# Shaping a minibinder for a hemerythrin-like domain

The target is a hemerythrin-like domain-containing protein from Rhodospirillales. Its site is a helical surface that mixes hydrophobic and charged side chains, and it faces the strands and loops of an 88-residue minibinder. All structures and binding outcomes here are computed, not measured.

Target sequence: MPITWREQMSVGIEEVDNDHRRLIDIINDFENSAQRGGGQVPDENMRSTLRRLQQYARDHFAREEKMQGKAQYAGMAENRIQHVLLLDSLNDFIVRFGEGKLGPGKVATDKMTEFLRRWLVDHILKVDLKMKGQIKLSG

Starting binder: DEERLAARIEAAARRVLGASPSDEVSVRPFDPDPDRPSLYVVLPDGADLLRRNSLDLEAAVAALEGLTSYEARFRTYDGIAVLRFVPR

Here is the predicted structure of the unmutated complex.
Amino acid sequence: MPITWREQMSVGIEEVDNDHRRLIDIINDFENSAQRGGGQVPDENMRSTLRRLQQYARDHFAREEKMQGKAQYAGMAENRIQHVLLLDSLNDFIVRFGEGKLGPGKVATDKMTEFLRRWLVDHILKVDLKMKGQIKLSG
Amino acid sequence: DEERLAARIEAAARRVLGASPSDEVSVRPFDPDPDRPSLYVVLPDGADLLRRNSLDLEAAVAALEGLTSYEARFRTYDGIAVLRFVPR
């Protein structure tokens, strides 16, 4: 099922919310491809999705950390740690995919779907939502 | 038991990496993949620690694997060092 943007996901900062919507779009595009393919996504498309997500996540975390530094956000040090954990876990998943350790096509597709959804939820709901009401944009 | 494991892994990491009591170290369970639960040892100033101690990282990882029942992997991200421990 696609992830639907809901206002409870908003951190109150338009640039961050737009980045989160784009991350959601990447994951929804993957899930739509799985549905069209009878529950299976070709390995090349899985690889392309993972590369897009990795690059976009790096760029998004960099933008977010720059904003947090300028605003002197008290949670910035913890946020950087969480971003590192998210990037390392994604890298580990990409390596295991490249080594063929996710299983056959439909099983690998299901594992990737589950991973991407949890990965996104951990970022948006467990990390970034804590910024809501804590960042002063006029500074 | 989870808290005792985390404490043992932190102590082993501090010892092998040469971290002093003033060096910041935290241990976190973290992995979005439910089939692969991981413990991370995070050192926010880890690049400085590695430089201070001139560590052979391959030997350090091997020592950590010998002291724990876990596979270990080391990486750095913009000065932050992470050791990832995965059950065998």
């Amino acid at each position: 099922m696609p992830i639907t943007w809901r206002e409870q996901m908003s951190v109150g900062i338009e640039e961050v919310d737009n980045d989160h919507r784009r991350l959601i779009d990447i994951i929804n595009d993957f899930e739509n491809s799985a549905q069209r393919g009878g529950g299976q996504v070709p390995d090349e498309n899985m690889r392309s999705t993972l590369r897009r997500l990795q690059q976009y996540a790096r760029d998004h975390f960099a933008r977010e950390e720059k904003m947090q530094g300028k605003a002197q956000y008290a949670g910035m040090a913890e946020n950087r740690i969480q971003h590192v954990l998210l990037l390392d876990s994604l890298n580990d998943f990409i390596v295991r995919f490249g080594e063929g350790k996710l299983g056959p096509g439909k099983v690998a597709t299901d594992k990737m779907t589950e991973f991407l959804r949890r990965w996104l939820v951990d970022h948006i709901l467990k990390v970034d939502l804590k910024m809501k009401g804590q960042i002063k944009l006029s500074g | 038991d989870e808290e005792r494991l985390a404490a043992r892994i932190e102590a082993a990491a501090r010892r092998v990496l040469g971290a002093s009591p003033s060096d910041e170290v935290s241990v976190r369970p973290f992995d979005p993949d439910p089939d692969r639960p991981s413990l991370y040892v995070v050192l926010p100033d880890g690049a400085d620690l590695l430089r201070r101690n001139s560590l052979d990282l391959e030997a350090a990882v091997a020592a950590l694997e010998g002291l724990t029942s876990y596979e270990a992997r080391f990486r750095t991200y913009d000065g932050i060092a992470v050791l990832r421990f995965v059950p065998r």

Each variant makes its substitutions in the running best, initially the starting binder, and is compared with it.

## The strands and the target's Glu78 to Asp88 stretch

Problem: Binder Tyr40 packs against target Leu85 and Asp88 and hydrogen-bonds to Asp88, while binder Val82 grazes target Val84 and Asp88. Could you say whether Y40F with V82F is likely to hurt the interaction?

Solution: Yes, it likely hurts badly. Phe82 lies against target Val84, Leu85 and Asp88, but Phe40 keeps only Leu85, and binder Tyr77 also loses its hydrogen bond to Asp88. Covering a carboxylate while removing its partners is probably costly.

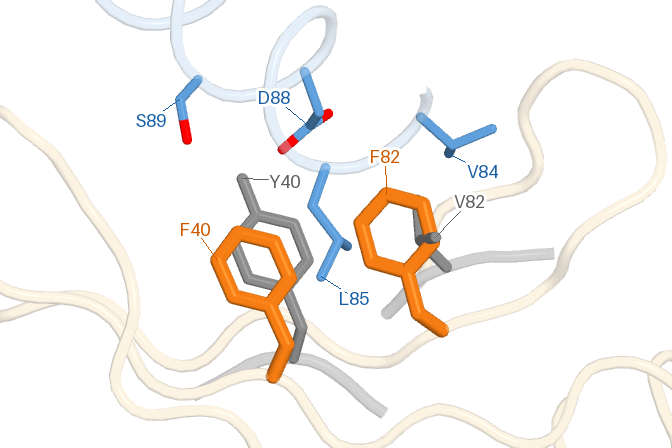
Y40F and V82F near target Val84, Leu85 and Asp88, with old side chains gray, new ones orange and target residues blue. Dashes in these pictures mark polar contacts in a single prediction; some don't hold up in repeat predictions, and the text doesn't count them.

Problem: Binder Pro44 brushes target Ile81, Tyr77 touches target Val84 and hydrogen-bonds to Asp88, and Asp78 makes a backbone hydrogen bond with target Arg80. Might the P44A, Y77F, D78S variant be expected to bind more poorly?

Solution: Yes, poorer binding is expected. Ala44 makes no lasting contact, Ser78 only skims target Arg80, and Phe77 retains just Val84. The lost hydrogen bonds are plausible causes.

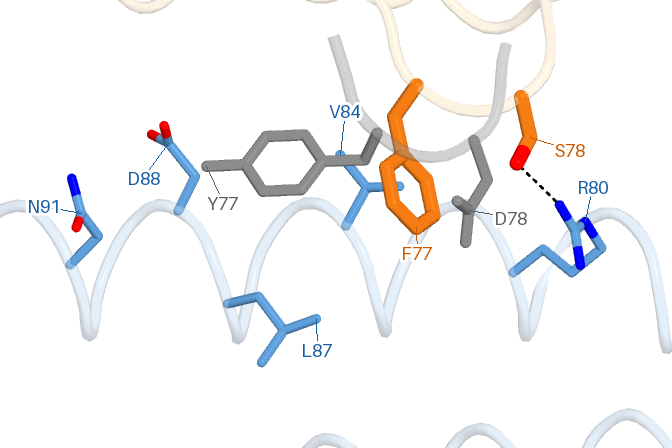
Y77F and D78S beside target Arg80, Val84 and Asp88.

Problem: Binder Arg28 forms a salt bridge with target Glu78 and rests on Ile81; binder Pro87 has no stable contact. Does the R28Y, P87L variant bind less or more avidly than the running best?

Solution: More avidly, by prediction, so it becomes the running best. Tyr28 hydrogen-bonds to target Glu78 and packs against Glu78, Ile81 and Leu85, while Leu87 stays unengaged. Tyrosine may suit this spot by offering both a polar tip and a hydrophobic face, though the substitutions are not tested separately.

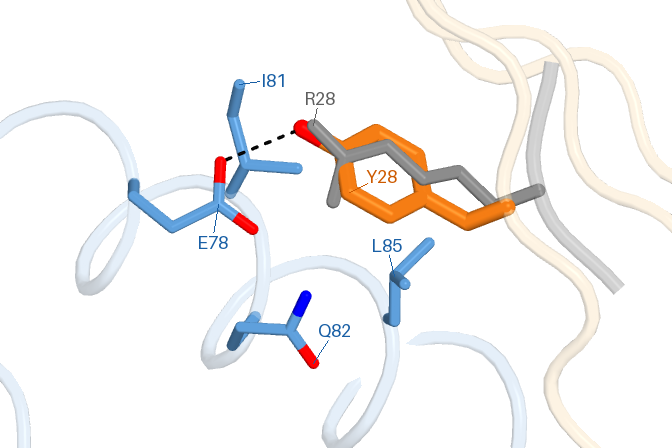
R28Y beside target Glu78, Ile81 and Leu85.

## The loop after the first strand and its neighbors

Problem: Binder Pro34 sits against target Glu114 and Arg118. Binder Arg36 forms a salt bridge with target Asp92 and lies along the like-charged Arg96. Do P34E and R36H make this a weaker binder?

Solution: Yes, much weaker in the model. Glu34 brings negative charge near target Glu114, and His36 gives up Asp92, scarcely reaching Arg96. Repulsion and the lost bridge could both contribute.

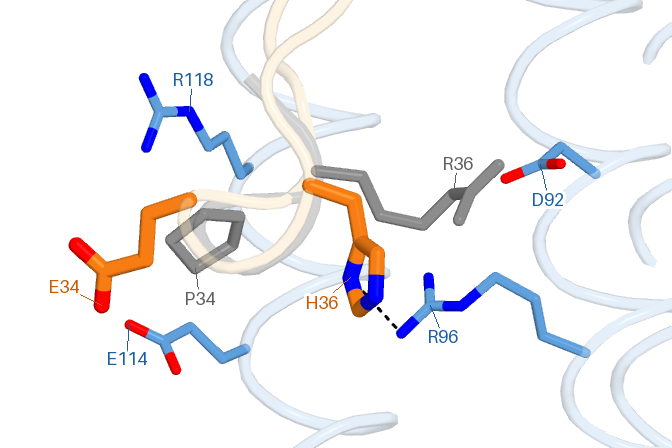
P34E and R36H near target Asp92, Arg96, Glu114 and Arg118.

Problem: Binder Asp31 makes a backbone hydrogen bond with target Arg118, Pro32 contacts target Ser89, Phe115 and Trp119, and Ala72 has no steady partner. After D31N, P32L and A72V, is binding more or less avid?

Solution: Apparently neither; predicted binding looks unchanged, and the running best stays. Asn31 keeps the hydrogen bond and Val72 remains uninvolved. Leu32 trades target Ser89 and Phe115 for Arg118 and Asp122 while keeping Trp119, perhaps an even exchange.

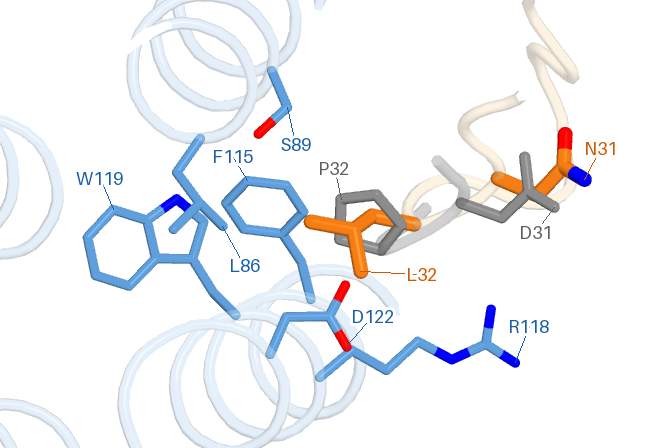
P32L and D31N near target Phe115, Arg118, Trp119 and Asp122.

Problem: Binder Arg36 and Arg84 both form salt bridges with target Asp92. Does R36Q with R84Y help or hurt?

Solution: It is predicted to hurt severely. The model cannot place this binder reliably, so its new contacts are unknown. Removing two positive partners of target Asp92 is a reasonable explanation.

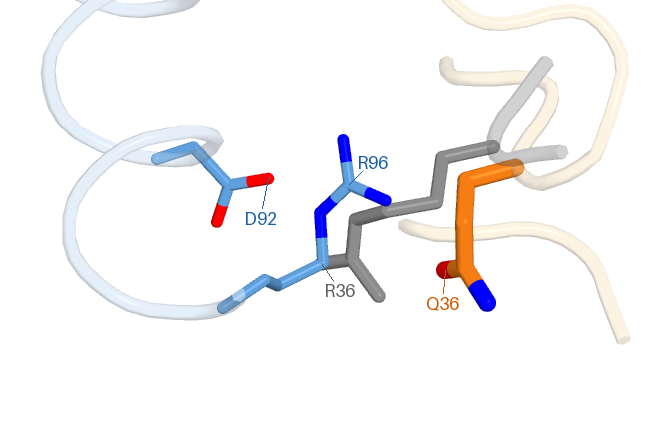
R36Q beside target Asp92 and Arg96.

## The hydrophobic patch and its charged rim

Problem: Binder Val42 touches target Ile81, Ile80 leans on target Arg80, and Tyr77 contacts target Val84 and hydrogen-bonds to Asp88. Is the combination V42I, Y77K and I80D likely to harm the interaction?

Solution: Yes, it likely does great harm. Ile42 adds target Leu85 and Asp80 forms a salt bridge with target Arg80, but Lys77 finds no lasting partner. The new bridge apparently cannot compensate, and positive charge at position 77 does not guarantee pairing with target Asp88.

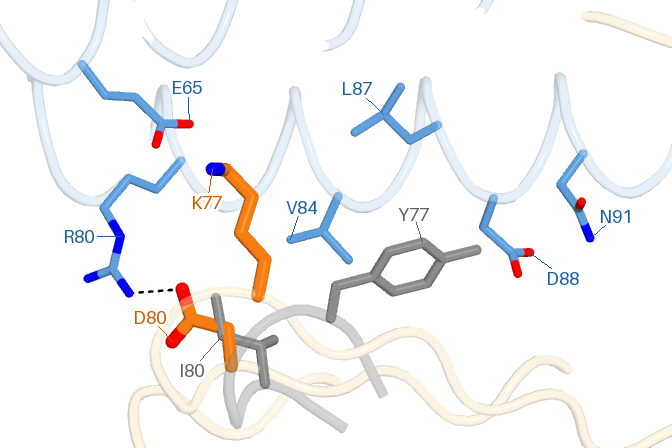
Y77K and I80D near target Arg80, Val84 and Asp88.

Problem: Binder Phe30 spans target Leu85, Leu86, Ser89 and Asp122, and Tyr77 donates its hydrogen bond to target Asp88. Might F30I with Y77L be expected to bind more poorly?

Solution: Yes, weaker binding is expected. Ile30 reaches only target Leu85. Leu77 touches target Val84 and Asp88 but has no hydroxyl to offer, a loss shared by every unfavorable replacement of Tyr77 and so a likely contributor.

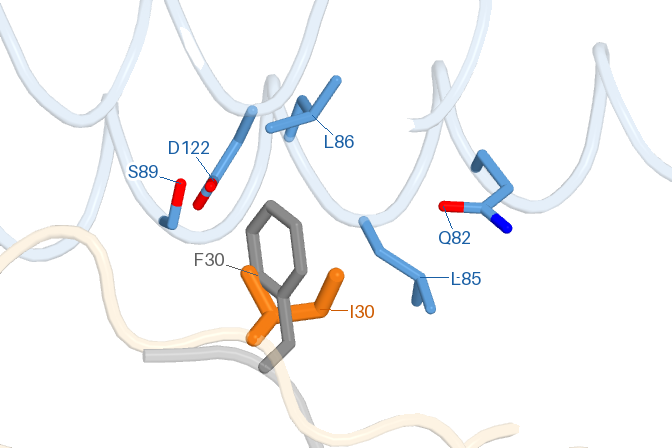
F30I near target Leu85, Leu86, Ser89 and Asp122.

Problem: Binder Pro34 rests on target Glu114 and Arg118, while Arg36 and Arg84 pair with target Asp92. Would you say the P34N, R36Y, R84N variant binds less or more avidly than the running best?

Solution: Far less avidly, the model predicts. Tyr36 still packs against target Asp92 and Arg96, but Asn34 and Asn84 make only glancing contacts. Packing seems a poor replacement for charge pairing here.

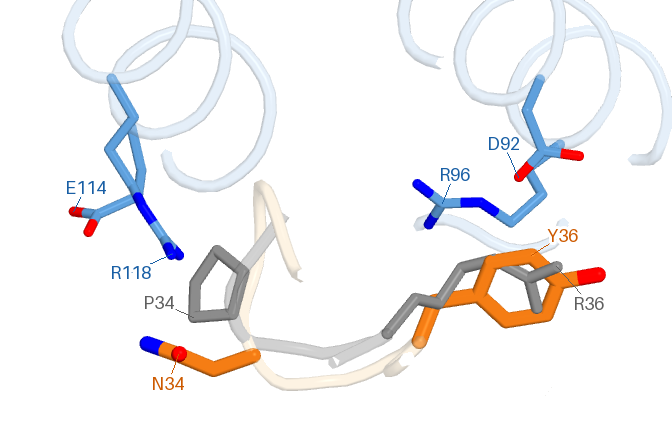
R36Y and P34N near target Asp92, Arg96, Glu114 and Arg118.

Problem: Binder Tyr28 hydrogen-bonds to target Glu78, Pro32 touches target Ser89, Phe115 and Trp119, and Asp33 pairs with target Arg96. Do Y28W, P32A and D33E weaken the binder?

Solution: No, predicted binding is about unchanged, and the running best stays. Trp28 loses the hydrogen bond but still covers target Glu78, Ile81 and Leu85. Ala32 keeps only target Phe115, while Glu33 preserves the Arg96 bridge and adds Phe93. Aromatic packing may matter more than hydrogen bonding at position 28.

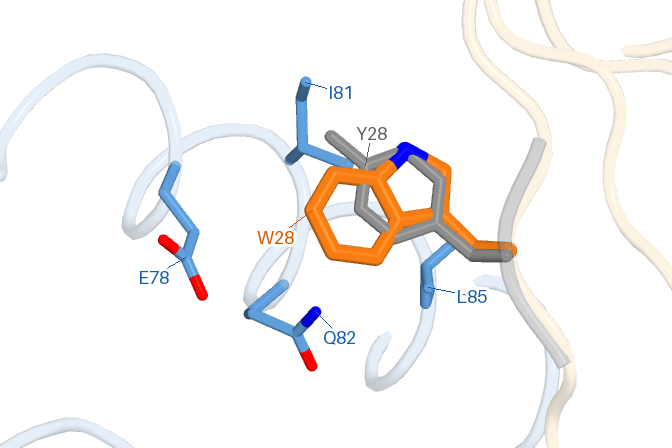
Y28W beside target Glu78, Ile81 and Leu85.

Problem: Binder Phe30 contacts target Leu85, Leu86, Ser89 and Asp122, and Arg36 sits between target Asp92 and Arg96. After F30Y and R36E, is binding more or less avid?

Solution: Much less avid, the prediction suggests. Tyr30 keeps target Leu85 and Ser89. Glu36 forms a salt bridge with target Arg96 but abandons Asp92, which appears to be the more valuable partner.

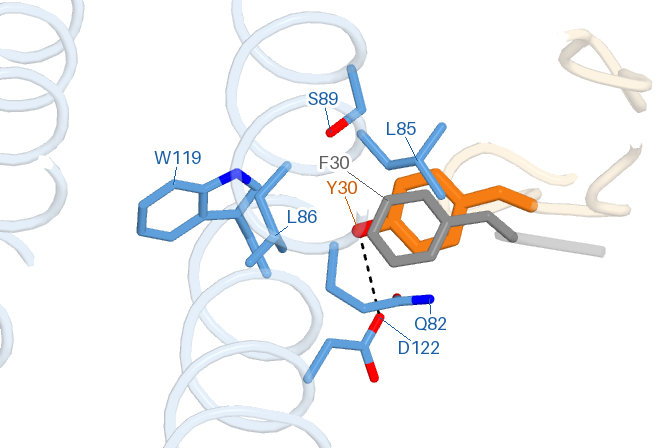
F30Y near target Leu85, Leu86, Ser89 and Asp122.

Problem: Binder Pro34 meets target Glu114 and Arg118, and Arg84 bridges to target Asp92. Does P34A with R84L help or hurt?

Solution: It hurts greatly in the model. Neither new residue holds a contact, and binder Phe30 slips off target Leu85 and Leu86. With Arg36 intact, this suggests that Arg84, the rigid Pro34, or both matter in their own right.

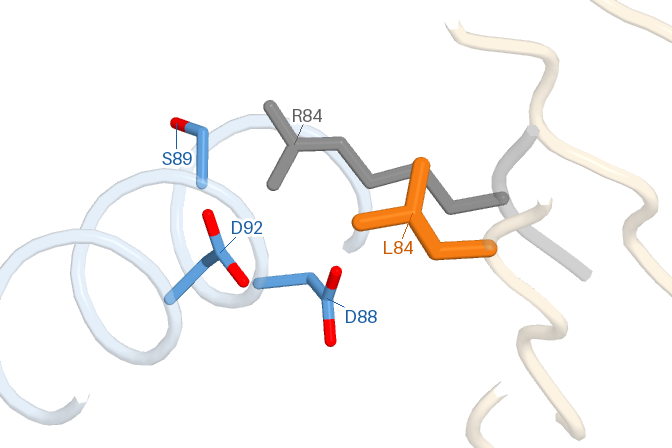
R84L near target Asp88, Ser89 and Asp92.

Problem: Binder Asp31 makes its backbone hydrogen bond with target Arg118, Pro32 touches target Ser89, Phe115 and Trp119, and Arg88 has no stable contact. Could you tell me whether D31N, P32L and R88Q are likely to hurt?

Solution: No, they are predicted to help, and this variant becomes the running best. Leu32 packs against target Phe115, Arg118, Trp119 and Asp122, Asn31 just brushes Arg118, and Gln88 stays unengaged. Leucine plausibly suits this partly aromatic patch, yet the same loop substitutions give no gain alongside A72V. R88Q may help or A72V may hinder; the contacts do not settle it.

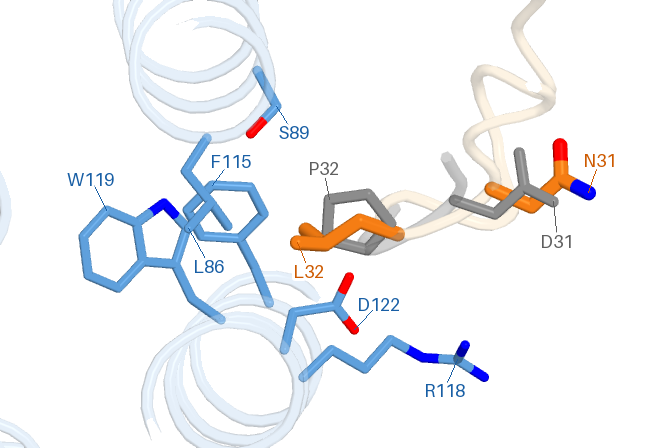
P32L and D31N near target Phe115, Arg118, Trp119 and Asp122.

## The binder's helices and strands

Problem: Binder Asp48 and Leu57, in the second helix, make no steady contact with the target. Might D48A with L57R be expected to bind more poorly?

Solution: Yes, poorer binding is expected. Neither new residue engages the target, but binder Arg84 loses a salt bridge it has with target Asp88 in the running best. Any effect is presumably indirect.

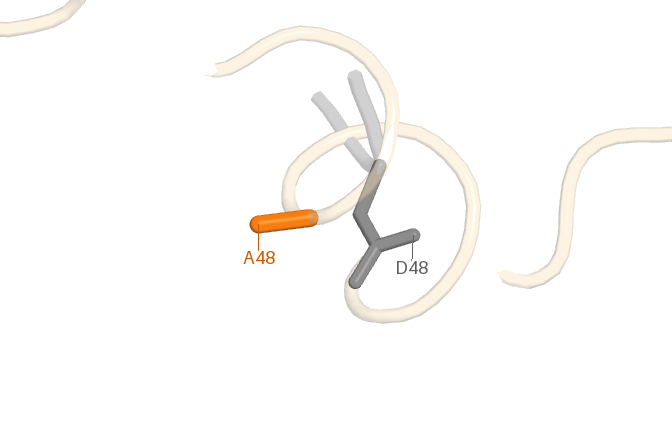
D48A, with no target residue close enough to be drawn.

Problem: Binder Ala72, in the third strand, lacks a regular target partner, as does Asp48. Does the D48A, A72V variant bind less or more avidly than the running best?

Solution: Less avidly, by prediction. Both positions remain out of contact, and the bridge from binder Arg84 to target Asp88 again disappears. The shared D48A is a suspect, though it is never tested alone.

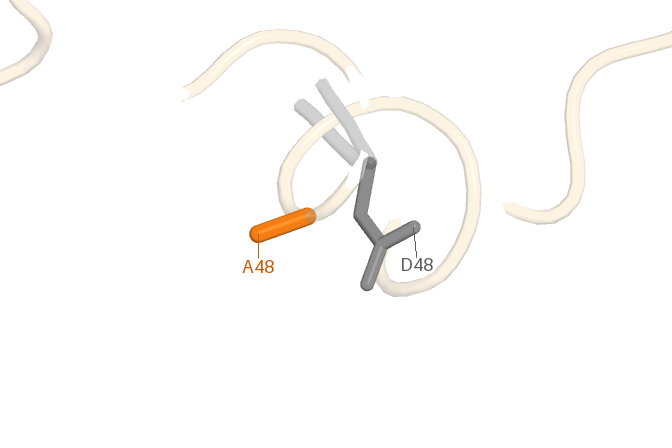
D48A, shown without any nearby target residue.

Problem: Binder Phe30 now packs only against target Leu85, while Ile9 and Thr76 have no steady contacts. Do I9L, F30S and T76V make this a weaker binder?

Solution: No, predicted binding is about the same, and the running best stays. Ser30 merely grazes target Ser89, Leu9 and Val76 remain unengaged, and binder Tyr40 gains a hydrogen bond to Ser89. The ring at position 30 seems dispensable in this setting.

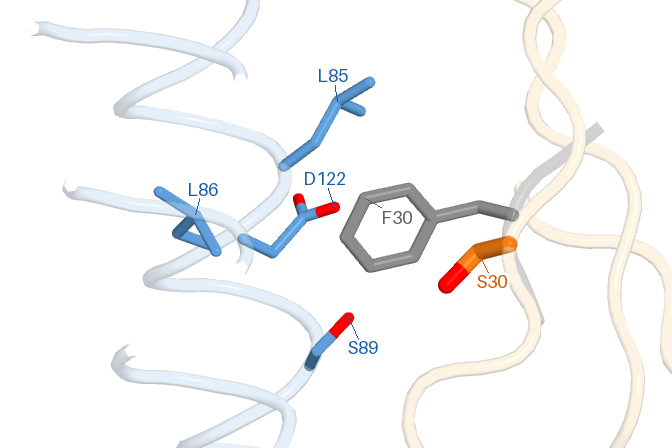
F30S near target Leu85, Leu86 and Ser89.

## What this target wants

The best design overall carries R28Y, D31N, P32L, P87L and R88Q. It is predicted to bind far better than the start, with a confidently modelled interface.

Final binder: DEERLAARIEAAARRVLGASPSDEVSVYPFNLDPDRPSLYVVLPDGADLLRRNSLDLEAAVAALEGLTSYEARFRTYDGIAVLRFVLQ

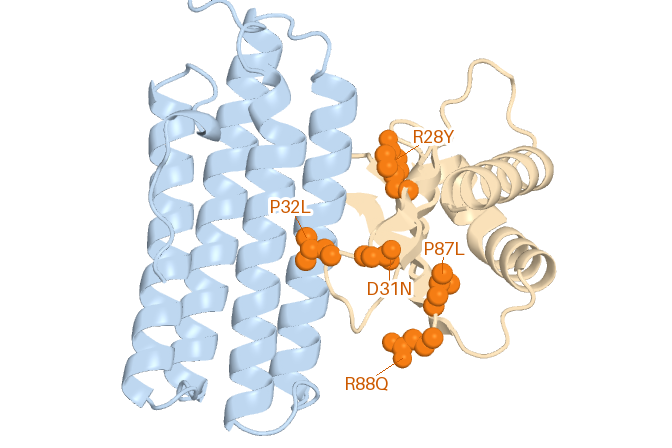
The final complex, with the target pale blue, the binder pale orange and side chains that differ from the start as orange spheres.

The predictions favor a binder that satisfies target Asp88 and Asp92. Binder Tyr40 and Tyr77 hydrogen-bond to Asp88, Arg36 pairs with Asp92, and Arg73 and Arg84 reach both. Around that core, they favor an aromatic residue at binder position 28 over target Ile81 and Leu85, and are compatible with leucine at 32 against target Phe115 and Trp119 and an acid at 33 facing target Arg96. Binder position 30 looks more tolerant.

They disfavor losing either of those tyrosine hydroxyls or replacing binder Arg36 or Arg84, even when new packing or another salt bridge appears. Keeping binder Pro34 and Asp48 also looks prudent. Because every variant combines substitutions, each single-position preference remains an inference.